The target is a helix-turn-helix domain-containing protein from Leuconostoc: MNRLKELREKQKISLAKLSKILKNKYSQNPSPQTLMRYEKEENQPRTDIFESLADYFDVDPEYLVGWSDIKRKNAQ

The starting binder is a nanobody (VHH) of 123 residues: ELQLVESGGGLVQAGGSLTVSCAASGFTLSGSMVGWSRQAPGKERELVAAILFSGRTLYADTVKGRFTISRDNAKNTLYLQMNSLKPEDTAMYYCAAYGDDYSNNNKDGQIYWGQGTQVTVSG

The site combines helical target residues, including T47, F50, E51, P61, E62 and V65, with loop residues such as N43 to R46 and W67. In the starting complex, the binder's CDR3 hydrogen-bonds along target N43 to T47, while binder M33, L47, A50 and A96 surround target W67. From CDR2, binder F53 rests against target T47, F50 and E51, and binder L52, R56 and L58 meet target E62.

Residues are numbered sequentially along each chain, without an antibody numbering scheme. Every structure and binding effect described here is computed rather than measured. Each mutant is made from the running best, initially the starting binder, and compared with it.

As a result of D100T, predicted affinity toward the target is lost. Binder D100, in CDR3, lies against target T47 and hydrogen-bonds to its side chain and backbone. The mutant has no reliable pose to inspect, but the shorter, uncharged threonine probably cannot accept these bonds as a carboxylate does. The aspartate stays.

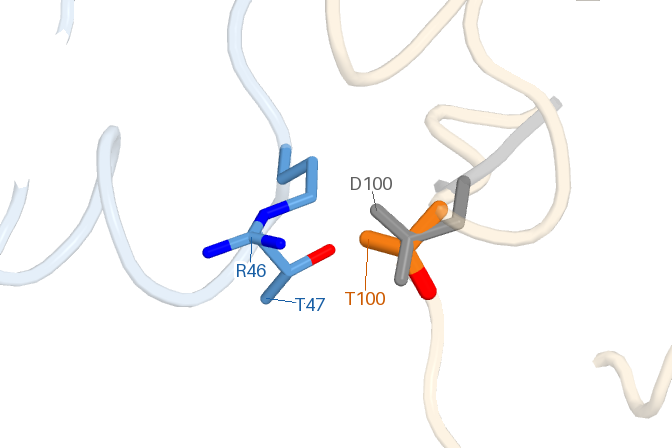
D100T beside target R46 and T47, with the old side chain in gray, the new one in orange and target residues in blue. These views use one predicted model apiece and draw its polar contacts as dashes; the text goes by what most predictions agree on, which may be fewer bonds.

If the binder undergoes I111L, its complex with the target is expected to form more readily. Isoleucine at this CDR3 position touches target Q44, whereas leucine reaches both Q44 and W67. Binder D100 also gains contact with target R46. Moving the side-chain branch one carbon outward appears to bring the same hydrophobic bulk within reach of the tryptophan ring. This mutant becomes the running best.

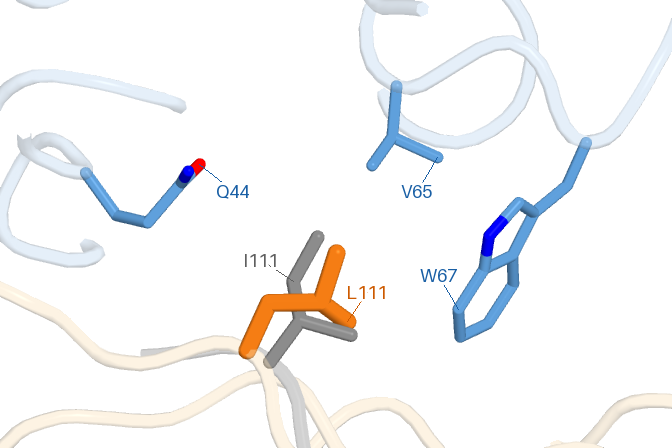
I111L with target Q44, V65 and W67.

For R56Y, the model indicates essentially unaltered binding. Binder R56 forms salt bridges with target D60 and E62 in the starting complex, but in the running best it only grazes target N74. Tyrosine finds no lasting partner, and a new contact between binder Y98 and target T47 brings no evident benefit. The mutation is not kept.

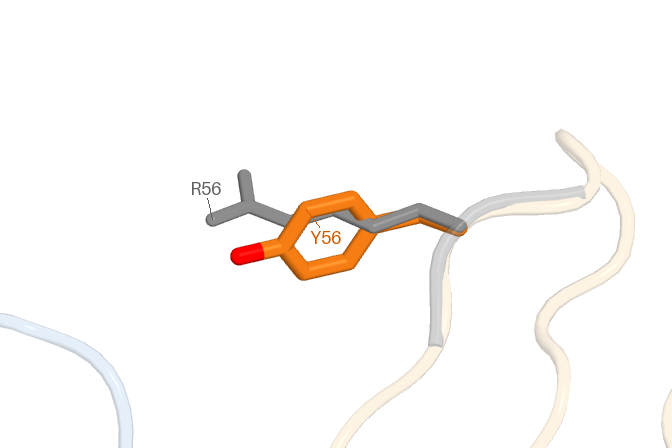
R56Y, with the old binder laid onto the new pose and no target residue close enough to draw.

With G109L, the binder likely ranks far below the running best. The backbone of G109, in CDR3, hydrogen-bonds to the backbone of target Q44 and P45, and the mutant cannot be placed on the target with confidence. Glycine lets main chains approach closely and adopts conformations that other residues resist, so leucine may crowd or distort this pairing. Glycine is retained.

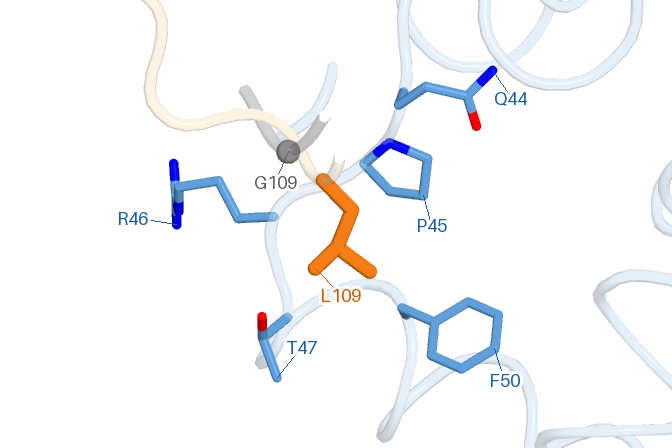
G109L with target Q44, P45, R46, T47 and F50.

As a result of R56L, the binder gains predicted affinity. The arginine's glancing contact with target N74 disappears, and leucine makes no steady contact of its own, so the contacts do not explain the gain. Removal of the positive charge is not a sufficient reason either, since tyrosine removes it too. R56L is carried forward, making the running best I111L+R56L.

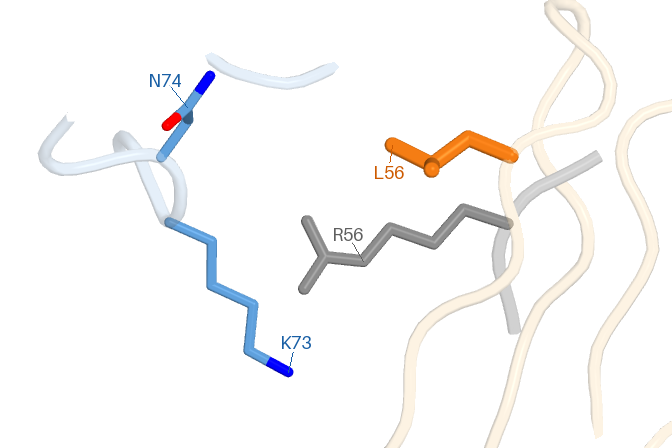
R56L near target K73 and N74.

If the binder undergoes A96G, the complex is predicted to form less readily. The methyl group of A96, at the base of CDR3, sits against target W67, and glycine gives up that contact. Elsewhere, binder M33, A50 and F53 gain contacts with target E62, W67 and P61, respectively, while binder F53 leaves target E51 and binder L58 leaves target E62. These shifts apparently fail to compensate for a gap beside the tryptophan or a more flexible backbone. Alanine stays.

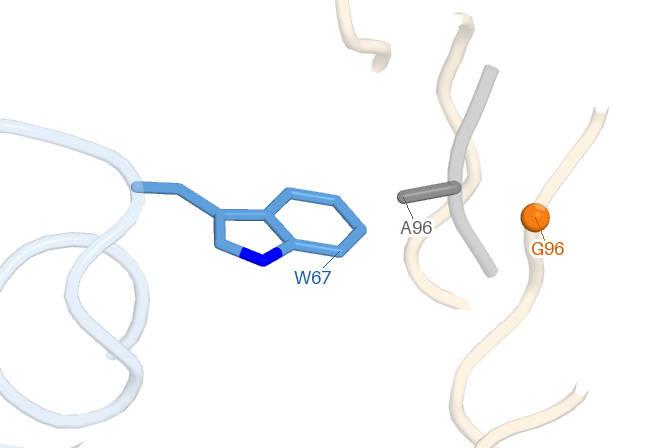
A96G beside target W67.

For M33N, the model reports severely impaired binding. Binder M33, in CDR1, spans a hydrophobic patch formed by target F50, P61, V65 and W67. With asparagine, no dependable complex emerges. A short polar amide would be expected to cover less of this patch and to be costly to remove from water. The mutation is discarded.

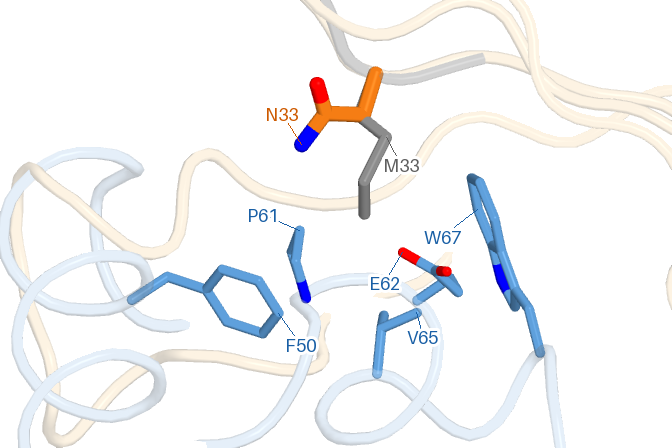
M33N laid onto the earlier design's pose, with target F50, P61, E62, V65 and W67.

With G35D, the design is predicted to rank well below the running best as a binder, a large loss. G35, in CDR1, only brushes target W67, yet the mutant has no convincing pose. A light contact need not mean spare room: aspartate probably forces both bulk and charge into a tight, nonpolar space. The running best is unchanged.

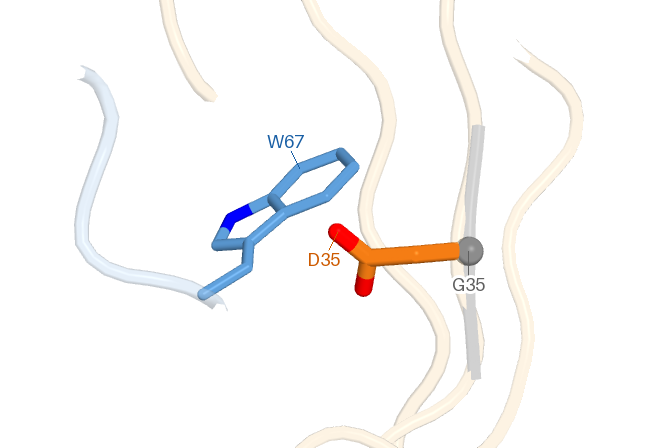
G35D laid onto the earlier design's pose, beside target W67.

As a result of K107V, computed affinity falls. Lysine and valine at this CDR3 position both make only marginal contact with target R46. In the mutant, binder M33 and F53 also gain contacts with target E62 and P61, respectively. Nothing in these contacts accounts for the loss, and lysine is kept.

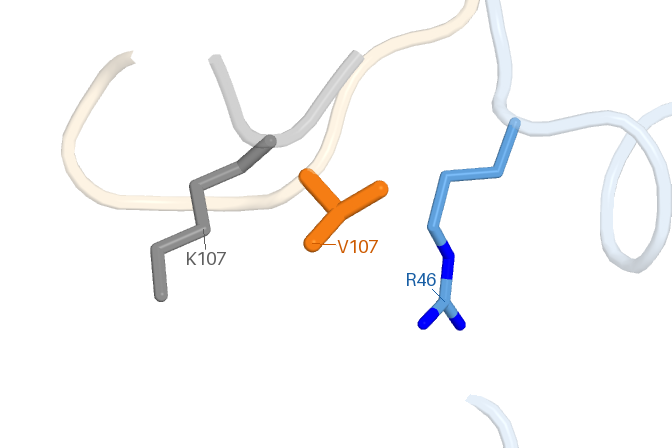
K107V near target R46.

If the binder undergoes M33Y, its complex is expected to form less readily. Tyrosine preserves methionine's contacts with target P61 and W67 but gives up F50 and V65, instead lying against target E62 and hydrogen-bonding to its side chain and backbone. Binder S37 gains a hydrogen bond to the backbone of target W67, binder Y98 meets that same residue, and binder E44 meets target D69. Meanwhile, binder L58 loses target E62, and binder D108 loses its hydrogen bond to target N43.

Taken with M33N, this suggests that flexible, nonpolar coverage of the patch matters more here than added hydrogen bonds. Methionine remains.

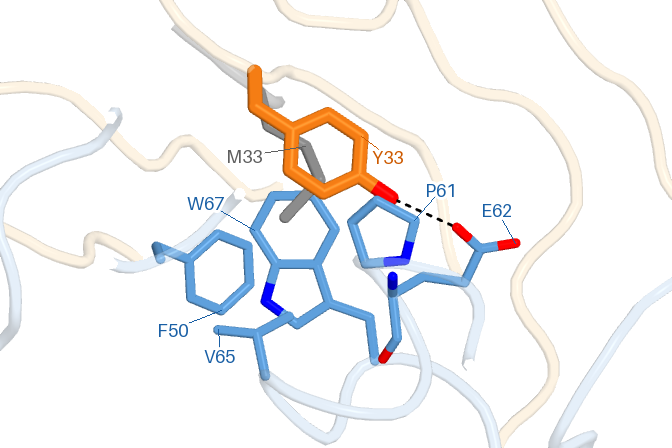
M33Y with target F50, P61, E62, V65 and W67.

For S103D, modelled binding is about the same. Neither serine nor aspartate at this CDR3 position engages the target consistently, which probably explains why the added charge is tolerated. The mutation is not carried forward.

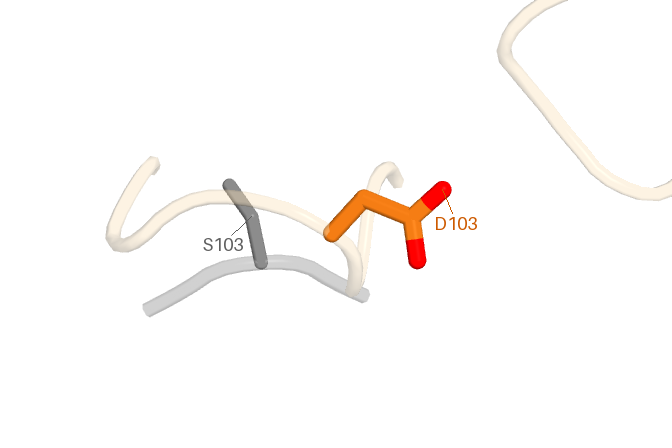
S103D, with no target residue near enough to draw.

With Y98I, the binder likely falls far below the running best. Y98, in CDR3, lies against target F50 and hydrogen-bonds to the backbone of target P45. The mutant yields no trustworthy pose. Isoleucine is hydrophobic, but it has no hydroxyl and presumably lacks the reach of the ring, and it is not adopted.

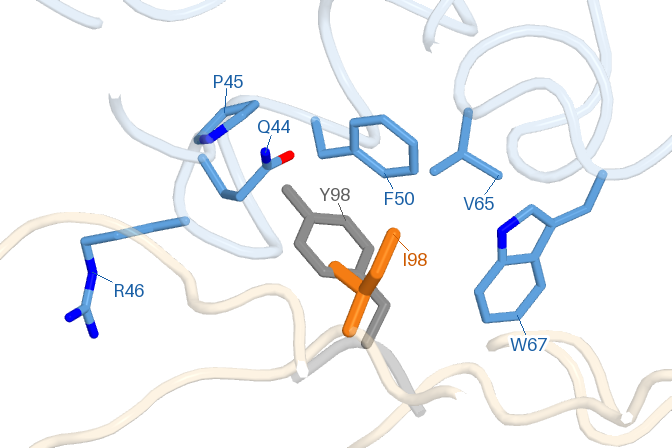
Y98I with target Q44, P45, R46, F50, V65 and W67.

As a result of Y98V, much predicted affinity is lost, and the binder's placement is again uncertain. Valine is smaller than isoleucine, so it is unlikely to fill the space beside target F50, and its side chain cannot hydrogen-bond to target P45. Tyrosine stays.

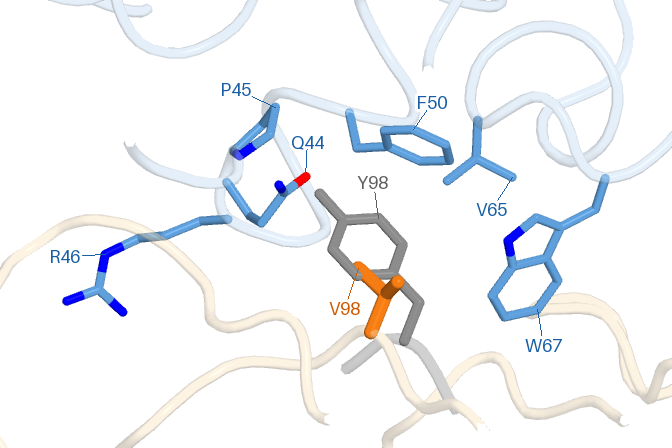
Y98V with target Q44, P45, R46, F50, V65 and W67.

If the binder undergoes Y98E, the complex is predicted to form far less readily, with no well-defined pose. Glutamate is polar, but its carboxylate cannot donate a hydrogen bond to the carbonyl of target P45 as the tyrosine hydroxyl can. It would probably also put a charge beside target F50. This mutant is set aside.

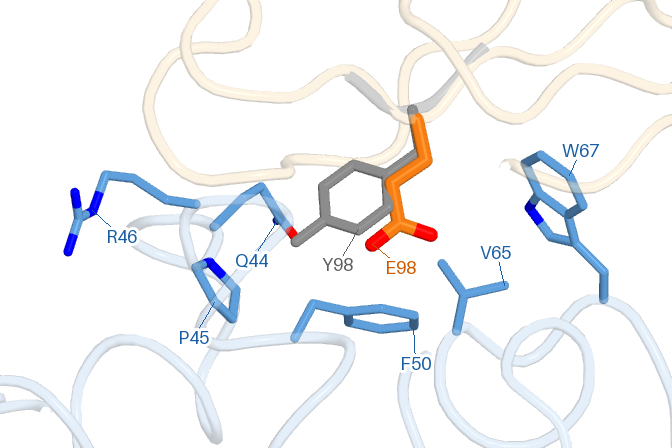
Y98E laid onto the earlier design's pose, with target Q44, P45, R46, F50, V65 and W67.

For Y98M, the model gives greatly impaired binding and no secure placement. Even a long, flexible hydrophobic chain does not replace tyrosine, which is retained. The position seems to need a ring against target F50 together with a donor for target P45, although none of these mutants separates the two roles.

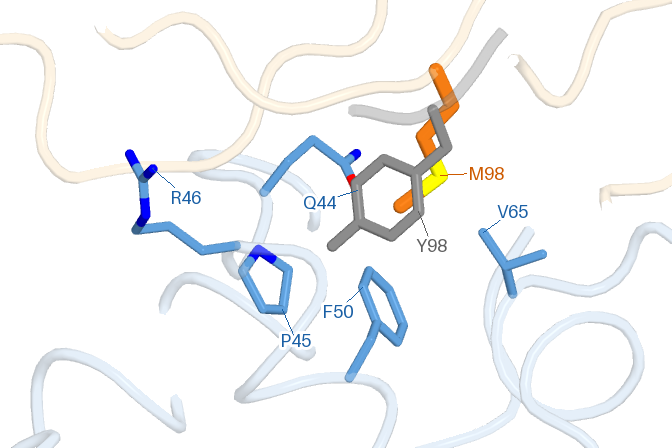
Y98M with target Q44, P45, R46, F50 and V65.

With L58T, the binder likely ranks far above the running best. Leucine at this CDR2 position presses against target E62, whereas threonine only skims E62 and K73. The gains appear in the framework, where binder L47 adds a contact with target S68 and binder D61 forms a salt bridge with target K73. A smaller, polar side chain plausibly suits this charged edge and lets the neighboring framework settle closer. The mutation is kept.

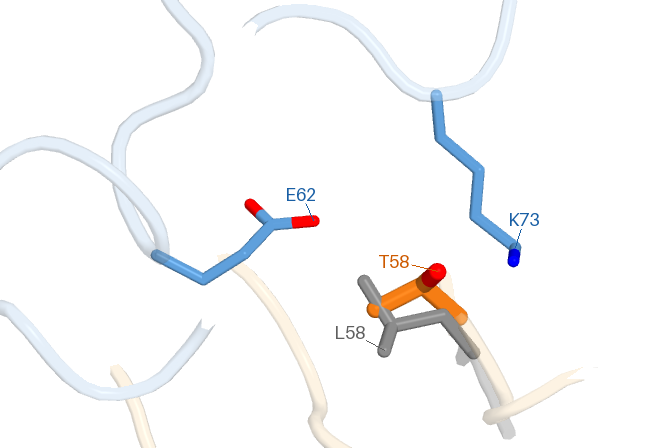
L58T with target E62 and K73.

The best design overall is R56L+L58T+I111L, which has a confidently modelled interface and is predicted to bind far better than the start: ELQLVESGGGLVQAGGSLTVSCAASGFTLSGSMVGWSRQAPGKERELVAAILFSGLTTYADTVKGRFTISRDNAKNTLYLQMNSLKPEDTAMYYCAAYGDDYSNNNKDGQLYWGQGTQVTVSG

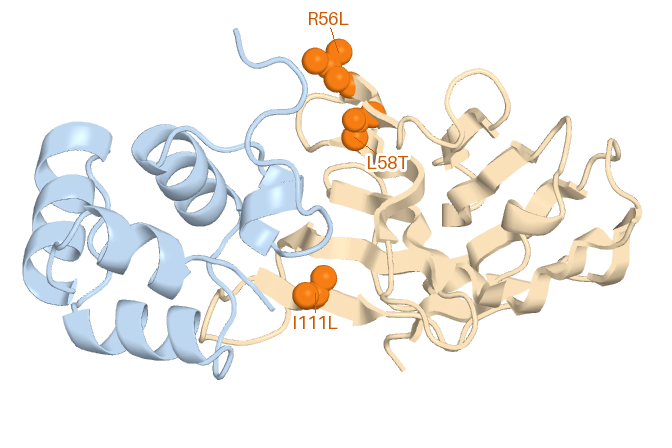
The whole final complex, with the target in pale blue, the binder in pale orange and the side chains of R56L+L58T+I111L as orange spheres.

The predictions favor a binder that covers the target's hydrophobic patch at F50, P61, V65 and W67 with closely fitting side chains. On the binder, this means flexible methionine at 33, alanine at 96 and leucine at 111, with glycine rather than aspartate at 35. They also favor precise hydrogen bonding along target Q44 to T47, supplied by the binder's tyrosine at 98, aspartate at 100 and glycine backbone at 109.

At the charged edge, the predictions prefer small, polar threonine at binder position 58, accompanied by the salt bridge from binder D61 to target K73. They also prefer leucine at 56 and lysine over valine at 107, for reasons the contacts do not reveal. The changes most strongly disfavored are a short polar or charged side chain against the hydrophobic patch, added bulk where the backbones pair, and loss of the binder's tyrosine at 98.